# Antibody Fv design against a RelE/ParE family toxin

The target was a type II toxin-antitoxin system RelE/ParE family toxin from Acidobacteriota.

Target sequence: MRRIVFSAEAKSDIRAIPQHIAMNILAAIHRFAEHGIGDVKELRGEAGEKRLRVGDYRVRFTEEHPQTLHIHTVRNRKDAYR

Starting Fv, numbered sequentially along each chain: VH: EVQLVESGGGLIQPGGSLRLSCAASGFILSLNAMSWVRQAPGKGLEWVSVILILGITHYADSVKGRFTISRDNSKNTLYLQMSSLRAEDTAVYYCARNALTGNGYWGQGTMVTVSS VL: DIQMTQSPFTLSASVGDRVTITCRASQSIGSYLNWYQQKPGKAPKLLIYAASNLESGVPSRFSGSESGTDFTLTISSLQPEDFATYYCQQNYRVELTFGQGTKVEIK

Structure prediction before any mutation:
């Protein structure tokens, strides 16, 4: 399983999300890190940035050596790309 | 059967350090949101800290920088490392599994007294 | 942080009375609100979750309701074992803030 690192922004985003939903998002991130399972798309612009879709939320992240996921933001789809 | 058992409380002088433990049984602690909640004598309940799955932590402003929540998954145990203790930290400290859709569980608490 | 303003602070009542306790959230929290009962020297006991759902084993004289950011705990006919302190708690955010508490005392 890959190591998961959250940015300060991602932690703040999670704090603002209803706890039940936040826990579902965190479970989806864990599942992706462990098994590569999830609704993932590569984003234009920043090299290597991707988003994981979890319901109405988008998790923006990068994959970095050694075997690390850096979680940048966790936002509702309405605000995900701002 | 779900159980949460706090320990490690006691009398400590201001500026001191203390580590509280919460042994969990009947569920996997690391798969749940877990909190510390405290209650000063004769006062209300005050949330202190939470640890979520994947190790995300949050703290009340009153303890930020002084307290650290952590867990040991091999022992199914939650911890609260307290440092720079003050008289206002005097309270019963409860370990709790957060009640998201019911089924919240609270331990019996452990008393921390900060006094000269 | 979400502030929970609970009222009254103290309530004097007799056995058989209808008791109403209110809690107001500083912002919208949906139905993510719990009610707890606490007796002296004991840990809090969950009564109601998700604003209106009774926890297993809780007597039906307890009920919860919501209107916007206002939440109400009602005890339809107060019993001797109901003299205790009651707390609301939001679980909308990870900062699980509580109301100040309402002590229900014998009149």
């Amino acid at each position: 399983m890959r190591r998961i690192v959250f940015s300060a922004e991602a932690k703040s985003d999670i704090r603002a999300i209803p706890q039940h939903i936040a826990m579902n998002i965190l479970a989806a991130i864990h599942r992706f890190a462990e098994h590569g399972i999830g609704d993932v798309k590569e984003l234009r612009g920043e090299a290597g940035e991707k988003r994981l879709r979890v319901g109405d939320y988008r998790v923006r992240f990068t994959e970095e050596h050694p075997q690390t996921l850096h979680i940048h933001t966790v936002r509702n789809r309405k605000d995900a790309y701002r | 059967e779900v159980q949460l058992v706090e320990s490690g409380g006691g009398l400590i002088q201001p500026g001191g350090s203390l580590r509280l433990s919460c042994a969990a049984s009947g569920f996997i602690l690391s798969l749940n949101a877990m909190s510390w909640v405290r209650q000063a004598p004769g006062k209300g309940l005050e949330w202190v800290s939470v640890i979520l799955i994947l190790g995300i932590t949050h703290y009340a402003d009153s303890v930020k920088g002084r307290f650290t929540i952590s867990r040991d998954n091999s022992k199914n145990t939650l911890y609260l490392q307290m440092s720079s203790l003050r008289a206002e930290d005097t309270a019963v400290y409860y370990c709790a599994r957060n009640a998201l859709t019911g089924n919240g569980y609270w331990g019996q608490g452990t008393m921390v007294t900060v006094s000269s | 942080d979400i502030q929970m303003t609970q009222s009254p602070f103290t309530l004097s009542a007799s056995v058989g009375d209808r008791v109403t306790i209110t809690c107001r959230a500083s912002q919208s929290i949906g139905s993510y609100l719990n009610w707890y009962q606490q007796k002296p020297g004991k840990a809090p006991k969950l009564l109601i979750y998700a604003a209106s759902n009774l926890e297993s084993g809780v007597p039906s004289r307890f009920s919860g309701s919501e209107s916007g950011t206002d939440f109400t705990l009602t005890i339809s006919s107060l019993q001797p074992e109901d003299f205790a302190t009651y707390y609301c708690q939001q679980n909308y955010r990870v900062e699980l803030t509580f109301g100040q508490g309402t002590k229900v005392e014998i009149k």

All structures and binding changes described here were computed predictions, not experimental observations.

## 1. Heavy A33H/I56V

Heavy A33 in CDR-H1 rested against target M23, while heavy I56 in CDR-H2 contacted target F6 and L26. The variant ranked lower than its parent, the starting design. The histidine reached Q19 as well as M23, the valine traded L26 for K11, and heavy L52 lost M23. Hydrophobic packing probably loosened, though either replacement could have been responsible.

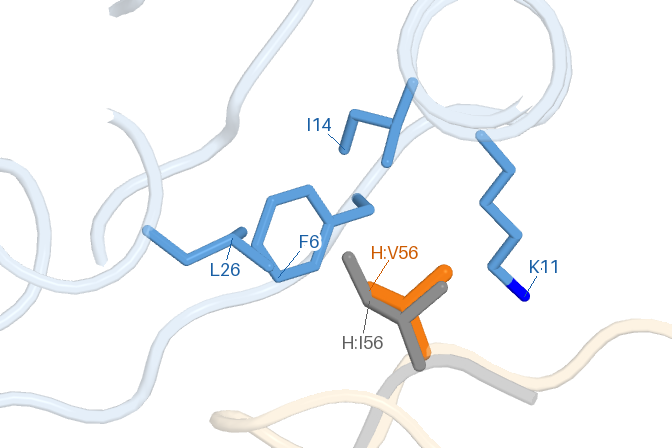
Heavy I56V is shown with the old side chain in gray, the new one in orange, and target F6, K11, I14 and L26 in blue. Dashes in these pictures mark polar contacts in a single prediction; the text counts only contacts that most of the models share.

## 2. Heavy L31I/L54G and light Y92F

Heavy L31 grazed target M23, and heavy L54 in CDR-H2 nestled among target I4, F6, L26, I29 and H30. Light Y92 in CDR-L3 lay against target P18 and shared a backbone hydrogen bond with Q19. Together the replacements ranked far lower, with no reliable binding arrangement predicted. Glycine would have emptied a largely hydrophobic pocket, a plausible but unisolated cause.

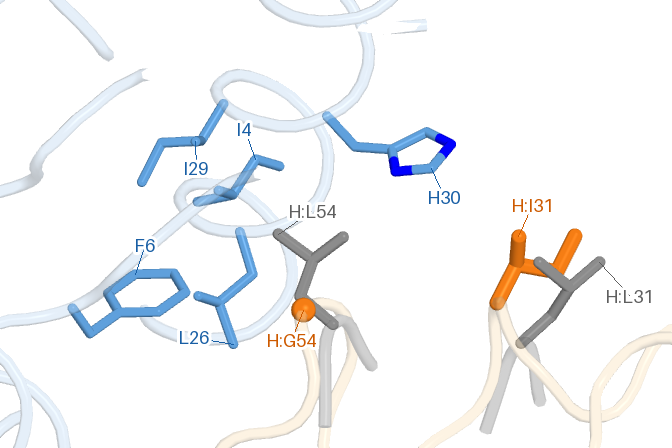
Heavy L54G and L31I are shown with target I4, F6, L26, I29 and H30.

## 3. Heavy A33L

This replacement enlarged the alanine beside target M23. It ranked far lower, and the model could not place the antibody with confidence. Since histidine here had also been part of a lower-ranking variant, the space probably suited only a small side chain.

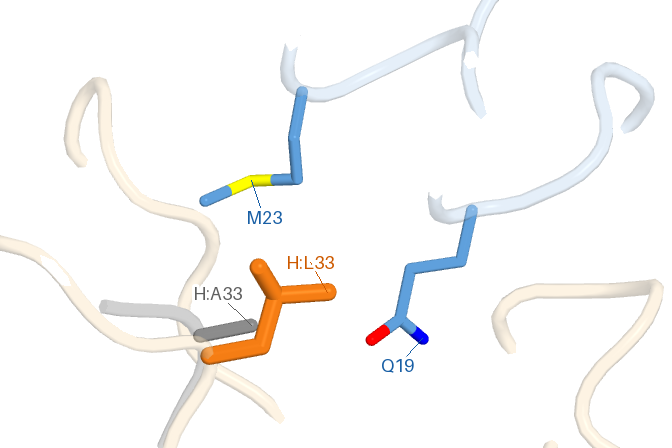
Heavy A33L is overlaid on the parent's pose near target Q19 and M23.

## 4. Heavy L54W/H58W

Tryptophan replaced both the pocket leucine and heavy H58, a CDR-H2 residue lying against target R15. The pair ranked far below the parent. Heavy W58 added target I14, but heavy W54 kept only I4, F6 and H30, losing L26 and I29. Its indole may have been too broad to seat deeply.

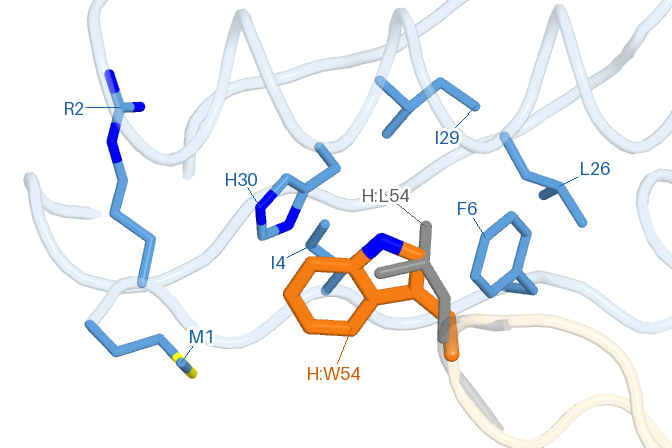
Heavy L54W is shown with target I4, F6, L26, I29, H30 and neighbors.

## 5. Heavy L54F

Here the leucine contacting target I4, F6, L26, I29 and H30 was changed alone. Phenylalanine ranked lower. It kept the same partners, but heavy I53 lost target A27, while heavy L100 gained target H20. The rigid ring seemed to fit at the cost of shifting the neighboring loop residue.

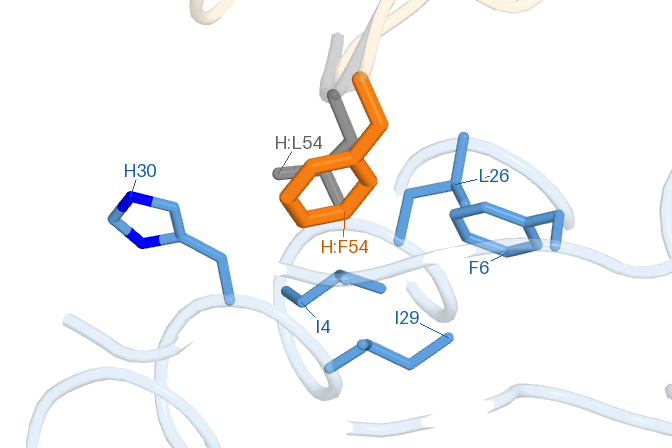
Heavy L54F is shown among target I4, F6, L26, I29 and H30.

## 6. Light R93V/L96Y

In CDR-L3, light R93 contacted target A16 and light L96 brushed target Q19. The ranking fell far lower, and no dependable complex emerged. Branching at light 93 or added bulk at light 96 might have disturbed the loop beside Q19, but there were no contacts from which to judge.

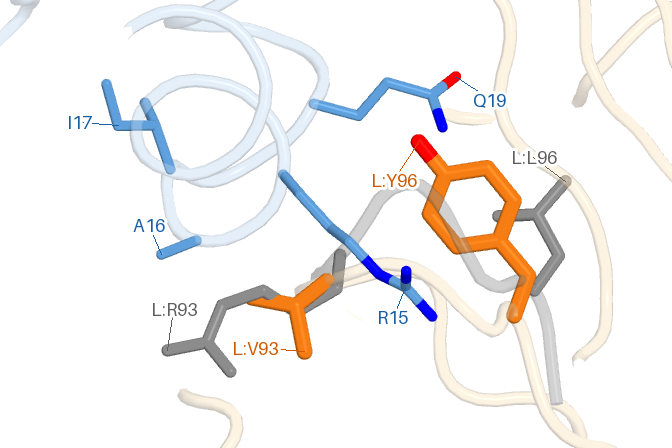
Light R93V and L96Y are overlaid on the parent's pose near target R15, A16, I17 and Q19.

## 7. Heavy N32D/L52F and light Y92S

Heavy N32 skimmed target M23, heavy L52 in CDR-H2 pressed against M23 and L26, and light Y92 covered target P18. This combination ranked far lower. The aspartate stayed peripheral, and the phenylalanine exchanged M23 for I14 and Q19. The serine lost both the P18 packing and the backbone bond to Q19. Those losses likely outweighed a new hydrogen bond from light Y32 to target H20.

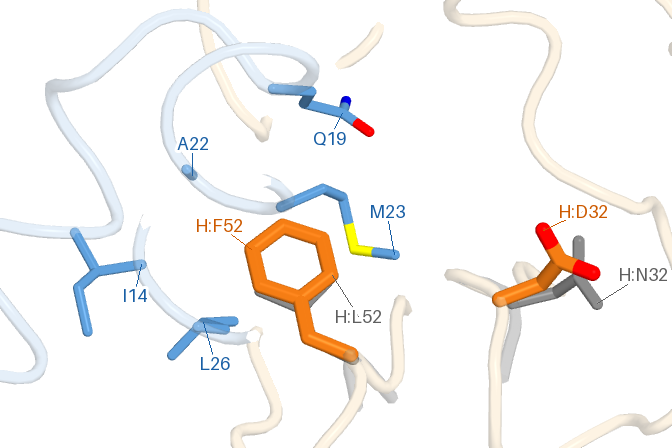
Heavy L52F and N32D are shown with target I14, Q19, A22, M23 and L26.

## 8. Heavy I53M/L54S and light R93I

Heavy I53 lay across target M23, L26 and A27, next to heavy L54 in its pocket, and light R93 met target A16. The variant ranked far lower and yielded no trustworthy pose. A small polar serine was probably a poor match for the pocket, although the other replacements may have contributed.

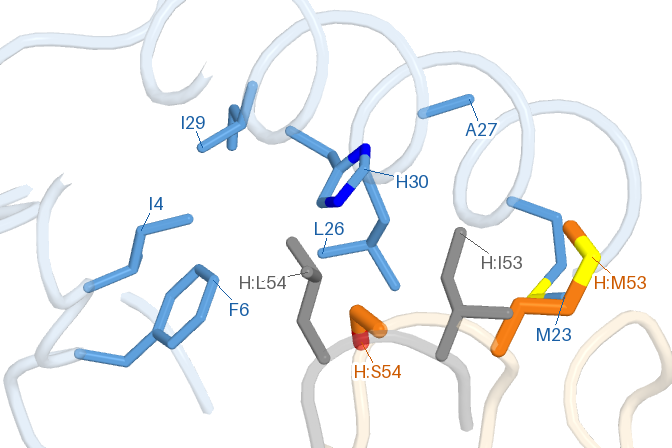
Heavy L54S and I53M are overlaid on the parent's pose near target I4, F6, M23, L26, A27, I29 and H30.

## 9. Light E95K

Light E95 in CDR-L3 lay against target R15 and formed a salt bridge with it. Reversing the charge ranked far lower. The lysine made no lasting contact with the target, and repulsion from the arginine was a likely reason.

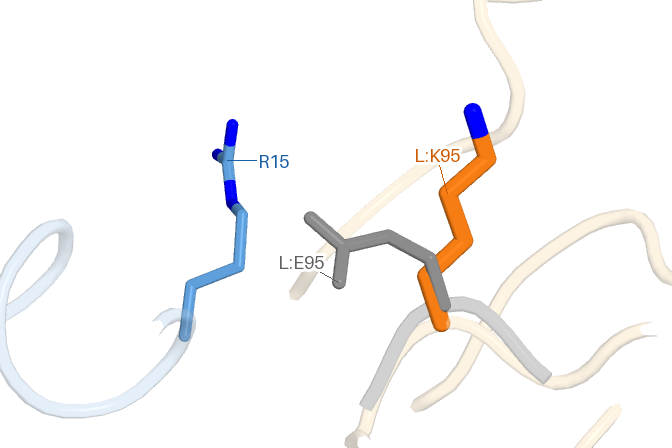
Light E95K is shown with target R15.

## 10. Heavy L54P and light R93K

These replacements affected the pocket leucine and the arginine beside target A16. They ranked far lower, leaving the binding mode uncertain. Lysine preserved the charge, so suspicion fell mainly on proline, which would constrain CDR-H2 and fill less of the pocket.

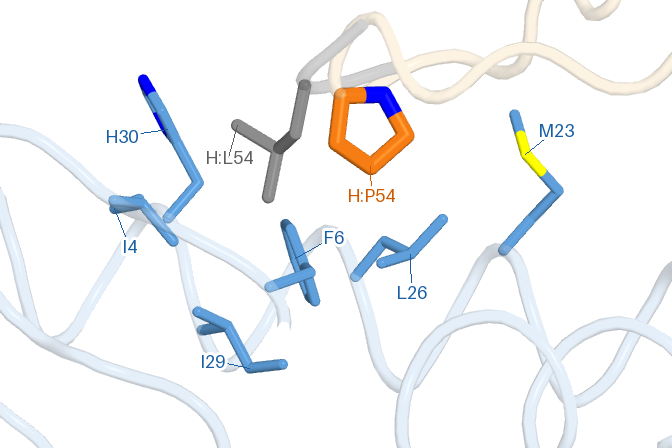
Heavy L54P is overlaid on the parent's pose near target I4, F6, M23, L26, I29 and H30.

## 11. Heavy Y59S and light L96T

Both residues were marginal, with heavy Y59 grazing target R15 and light L96 grazing target Q19. The variant ranked higher and became the parent. The serine had no persistent contact, the threonine remained slight in its contact with Q19, and light Y32 in CDR-L1 gained a hydrogen bond to target H20. That bond had also appeared in variant 7, so the contacts did not fully explain the gain.

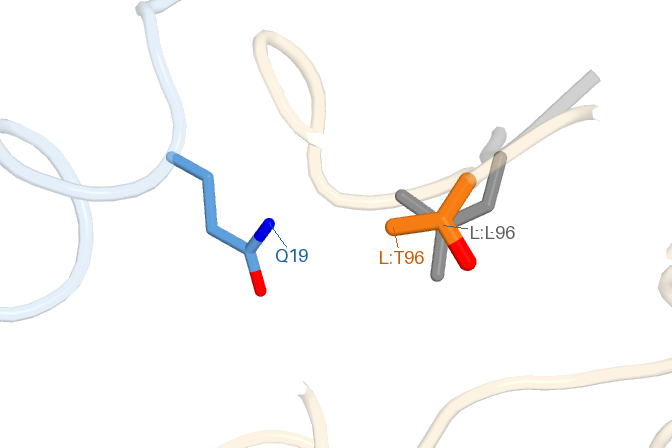
Light L96T is shown with target Q19.

## 12. Heavy H58W

The histidine against target R15 was replaced alone. Tryptophan ranked higher and was carried forward. It spanned target K11, I14 and R15, probably benefiting from a broad ring laid against long side chains. Heavy L52 gained target Q19, the heavy T57 backbone bonded to K11, and light E95 regained its R15 salt bridge. Hydrogen bonds from light Y32 to H20 and from the light R93 backbone to Q19 were lost. In hindsight, heavy L54W was the likelier liability in variant 4.

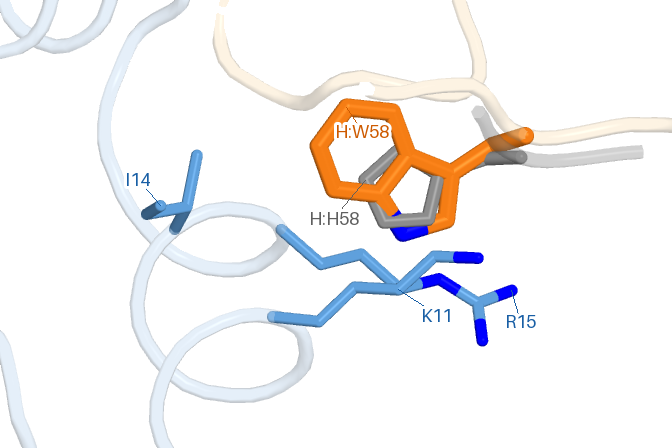
Heavy H58W is shown with target K11, I14 and R15.

## 13. Heavy W58S and light Y92W/E95P

Heavy W58 covered target K11, I14 and R15, light Y92 contacted target P18, and light E95 paired with R15. Replacing all three ranked higher, giving the next parent.

Heavy S58 retained only R15, and light P95 made no stable contact. Light W92 covered P18 and H20 and formed the backbone bond to Q19. Heavy I56 moved from K11 to I14, the heavy T57 backbone bond switched from K11 to R15, and light Y32 bonded to H20 again, while heavy L52 lost Q19. The interface appeared to have resettled, with no replacement separately creditable. The salt bridge was dispensable in this setting, suggesting that light E95K had suffered at least partly from its positive charge.

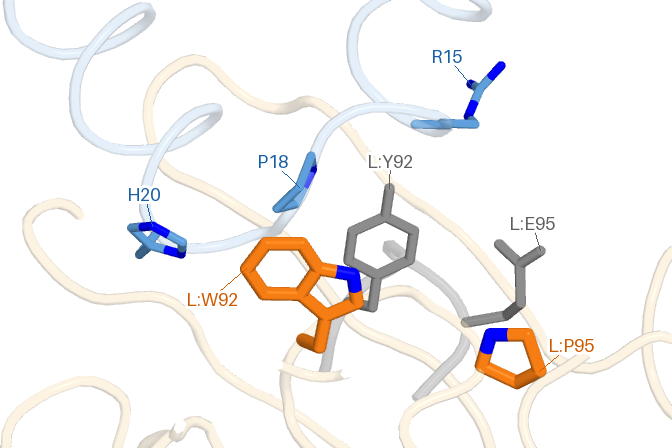
Light Y92W and E95P are shown with target R15, P18 and H20.

## 14. Heavy L54Y/L100G

Heavy L54 still filled its pocket, while heavy L100 in CDR-H3 lightly contacted target Q19 and M23. The variant ranked far lower. The tyrosine hydrogen-bonded to H30 and kept I4 and F6, but lost L26 and I29, and the glycine had no steady partner. Heavy I53 lost A27, and heavy N98 gained a bond to Q19. The added polar bonds apparently could not make up for the lost packing.

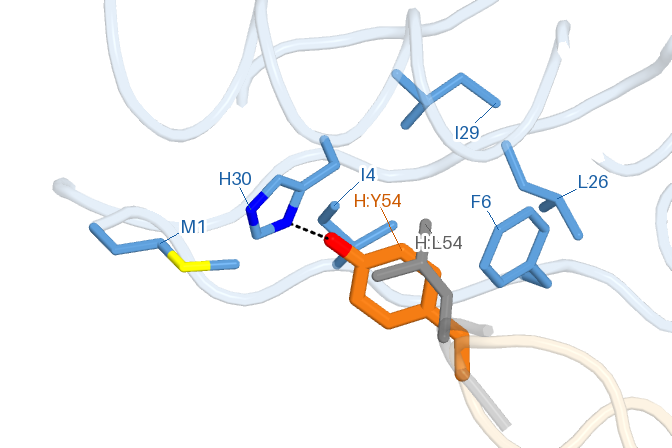
Heavy L54Y is shown with target I4, F6, L26, I29 and H30.

## 15. Light W92Y/T96L

These replacements restored the starting residues where light W92 covered target P18 and H20 and light T96 brushed Q19. The ranking was essentially unchanged, and the parent was kept. Tyrosine reproduced the tryptophan's contacts, including the backbone bond. Light L96 and heavy L100 settled against Q19 as light V94 left it. Either aromatic seemed adequate at light 92, so the earlier gains may have owed more to the accompanying replacements.

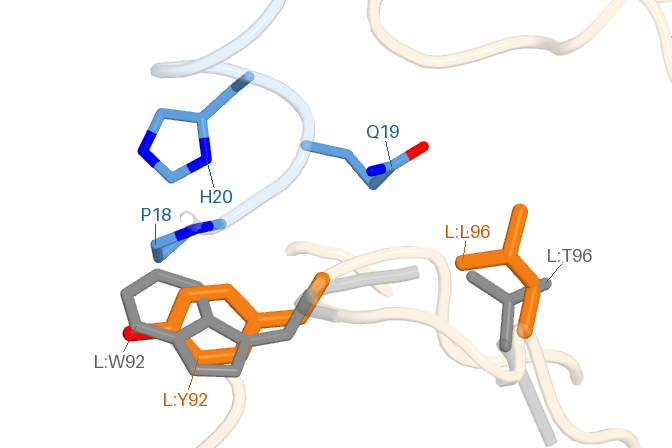
Light W92Y and T96L are shown with target P18, Q19 and H20.

## 16. Heavy L31Y/I53L

Heavy L31 had no consistent target contact in this parent, whereas heavy I53 lay across target M23, L26 and A27. The variant ranked about level with the parent, which stayed in place. Leucine kept the same partners and tyrosine only grazed M23, consistent with a tolerant edge position and a patch that accepted either aliphatic isomer.

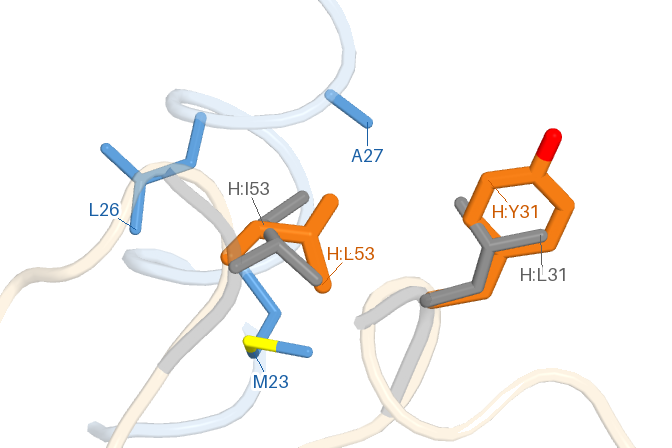
Heavy I53L and L31Y are shown with target M23, L26 and A27.

## 17. Heavy N32I/L52G and light Y32F

Heavy N32 skimmed target M23, heavy L52 contacted M23 and L26, and light Y32 both leaned on and hydrogen-bonded to target H20. The result ranked far lower, without a credible predicted complex. Glycine removed a hydrophobic side chain and phenylalanine removed a hydroxyl; either could have mattered, as could the isoleucine.

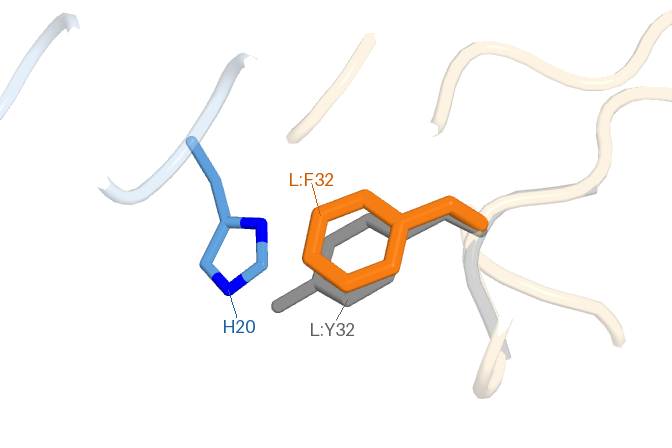
Light Y32F is overlaid on the parent's pose beside target H20.

## 18. Heavy L52I/L100Y and light Y32S

Heavy L52 sat against target M23 and L26, heavy L100 grazed Q19 and M23, and light Y32 engaged H20. This variant ranked far lower, and its placement could not be resolved. Losing the ring beside H20, reshaping heavy 52 and crowding Q19 were all possible causes.

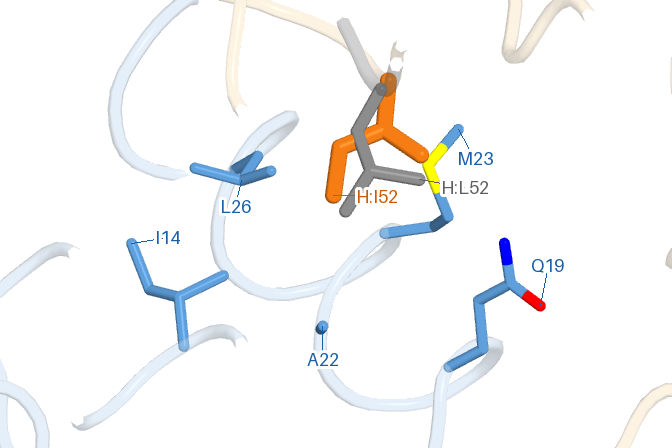
Heavy L52I is shown with target I14, Q19, A22, M23 and L26.

## The best design and what the target favored

Variant 13 was the best design, ranking far higher than the start with a confidently predicted interface. It carried heavy H58S/Y59S and light Y92W/E95P/L96T.

Final sequence: VH: EVQLVESGGGLIQPGGSLRLSCAASGFILSLNAMSWVRQAPGKGLEWVSVILILGITSSADSVKGRFTISRDNSKNTLYLQMSSLRAEDTAVYYCARNALTGNGYWGQGTMVTVSS VL: DIQMTQSPFTLSASVGDRVTITCRASQSIGSYLNWYQQKPGKAPKLLIYAASNLESGVPSRFSGSESGTDFTLTISSLQPEDFATYYCQQNWRVPTTFGQGTKVEIK

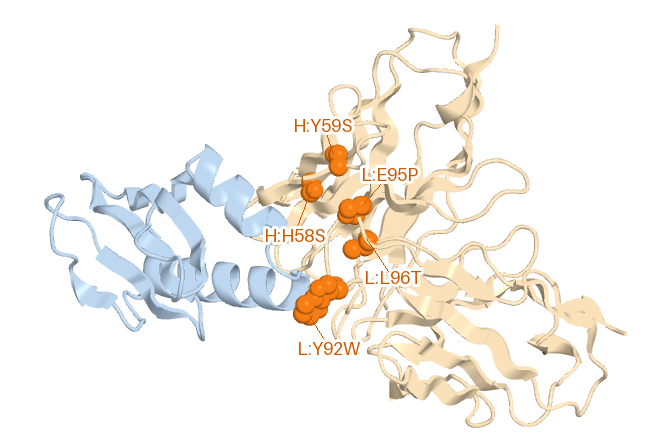
The final complex is shown with the target in pale blue, the binder in pale orange, and side chains that differ from the start as orange spheres.

The predictions favored an aliphatic CDR-H2 against the target's hydrophobic face. Leucine suited heavy 54, in the pocket of target I4, F6, L26, I29 and H30; every variant that changed it ranked lower, although only phenylalanine was tested alone. Heavy L52 and I56 were best retained around target L26, on evidence from combined replacements, while heavy 53 accepted isoleucine or leucine. Heavy 33 favored a small residue beside target M23.

On the light chain, the predictions favored tyrosine or tryptophan at 92 over target P18, with its backbone bonded to Q19. Light Y32 at target H20 and light R93 near A16 and P18 also appeared worth keeping, though neither was changed alone. The area around target R15 was more adaptable, accepting heavy W58 with light E95, or heavy S58 with light P95. The main things to avoid were positive charge at light 95, bulk at heavy 33, and aromatic, small or polar substitutes for heavy L54.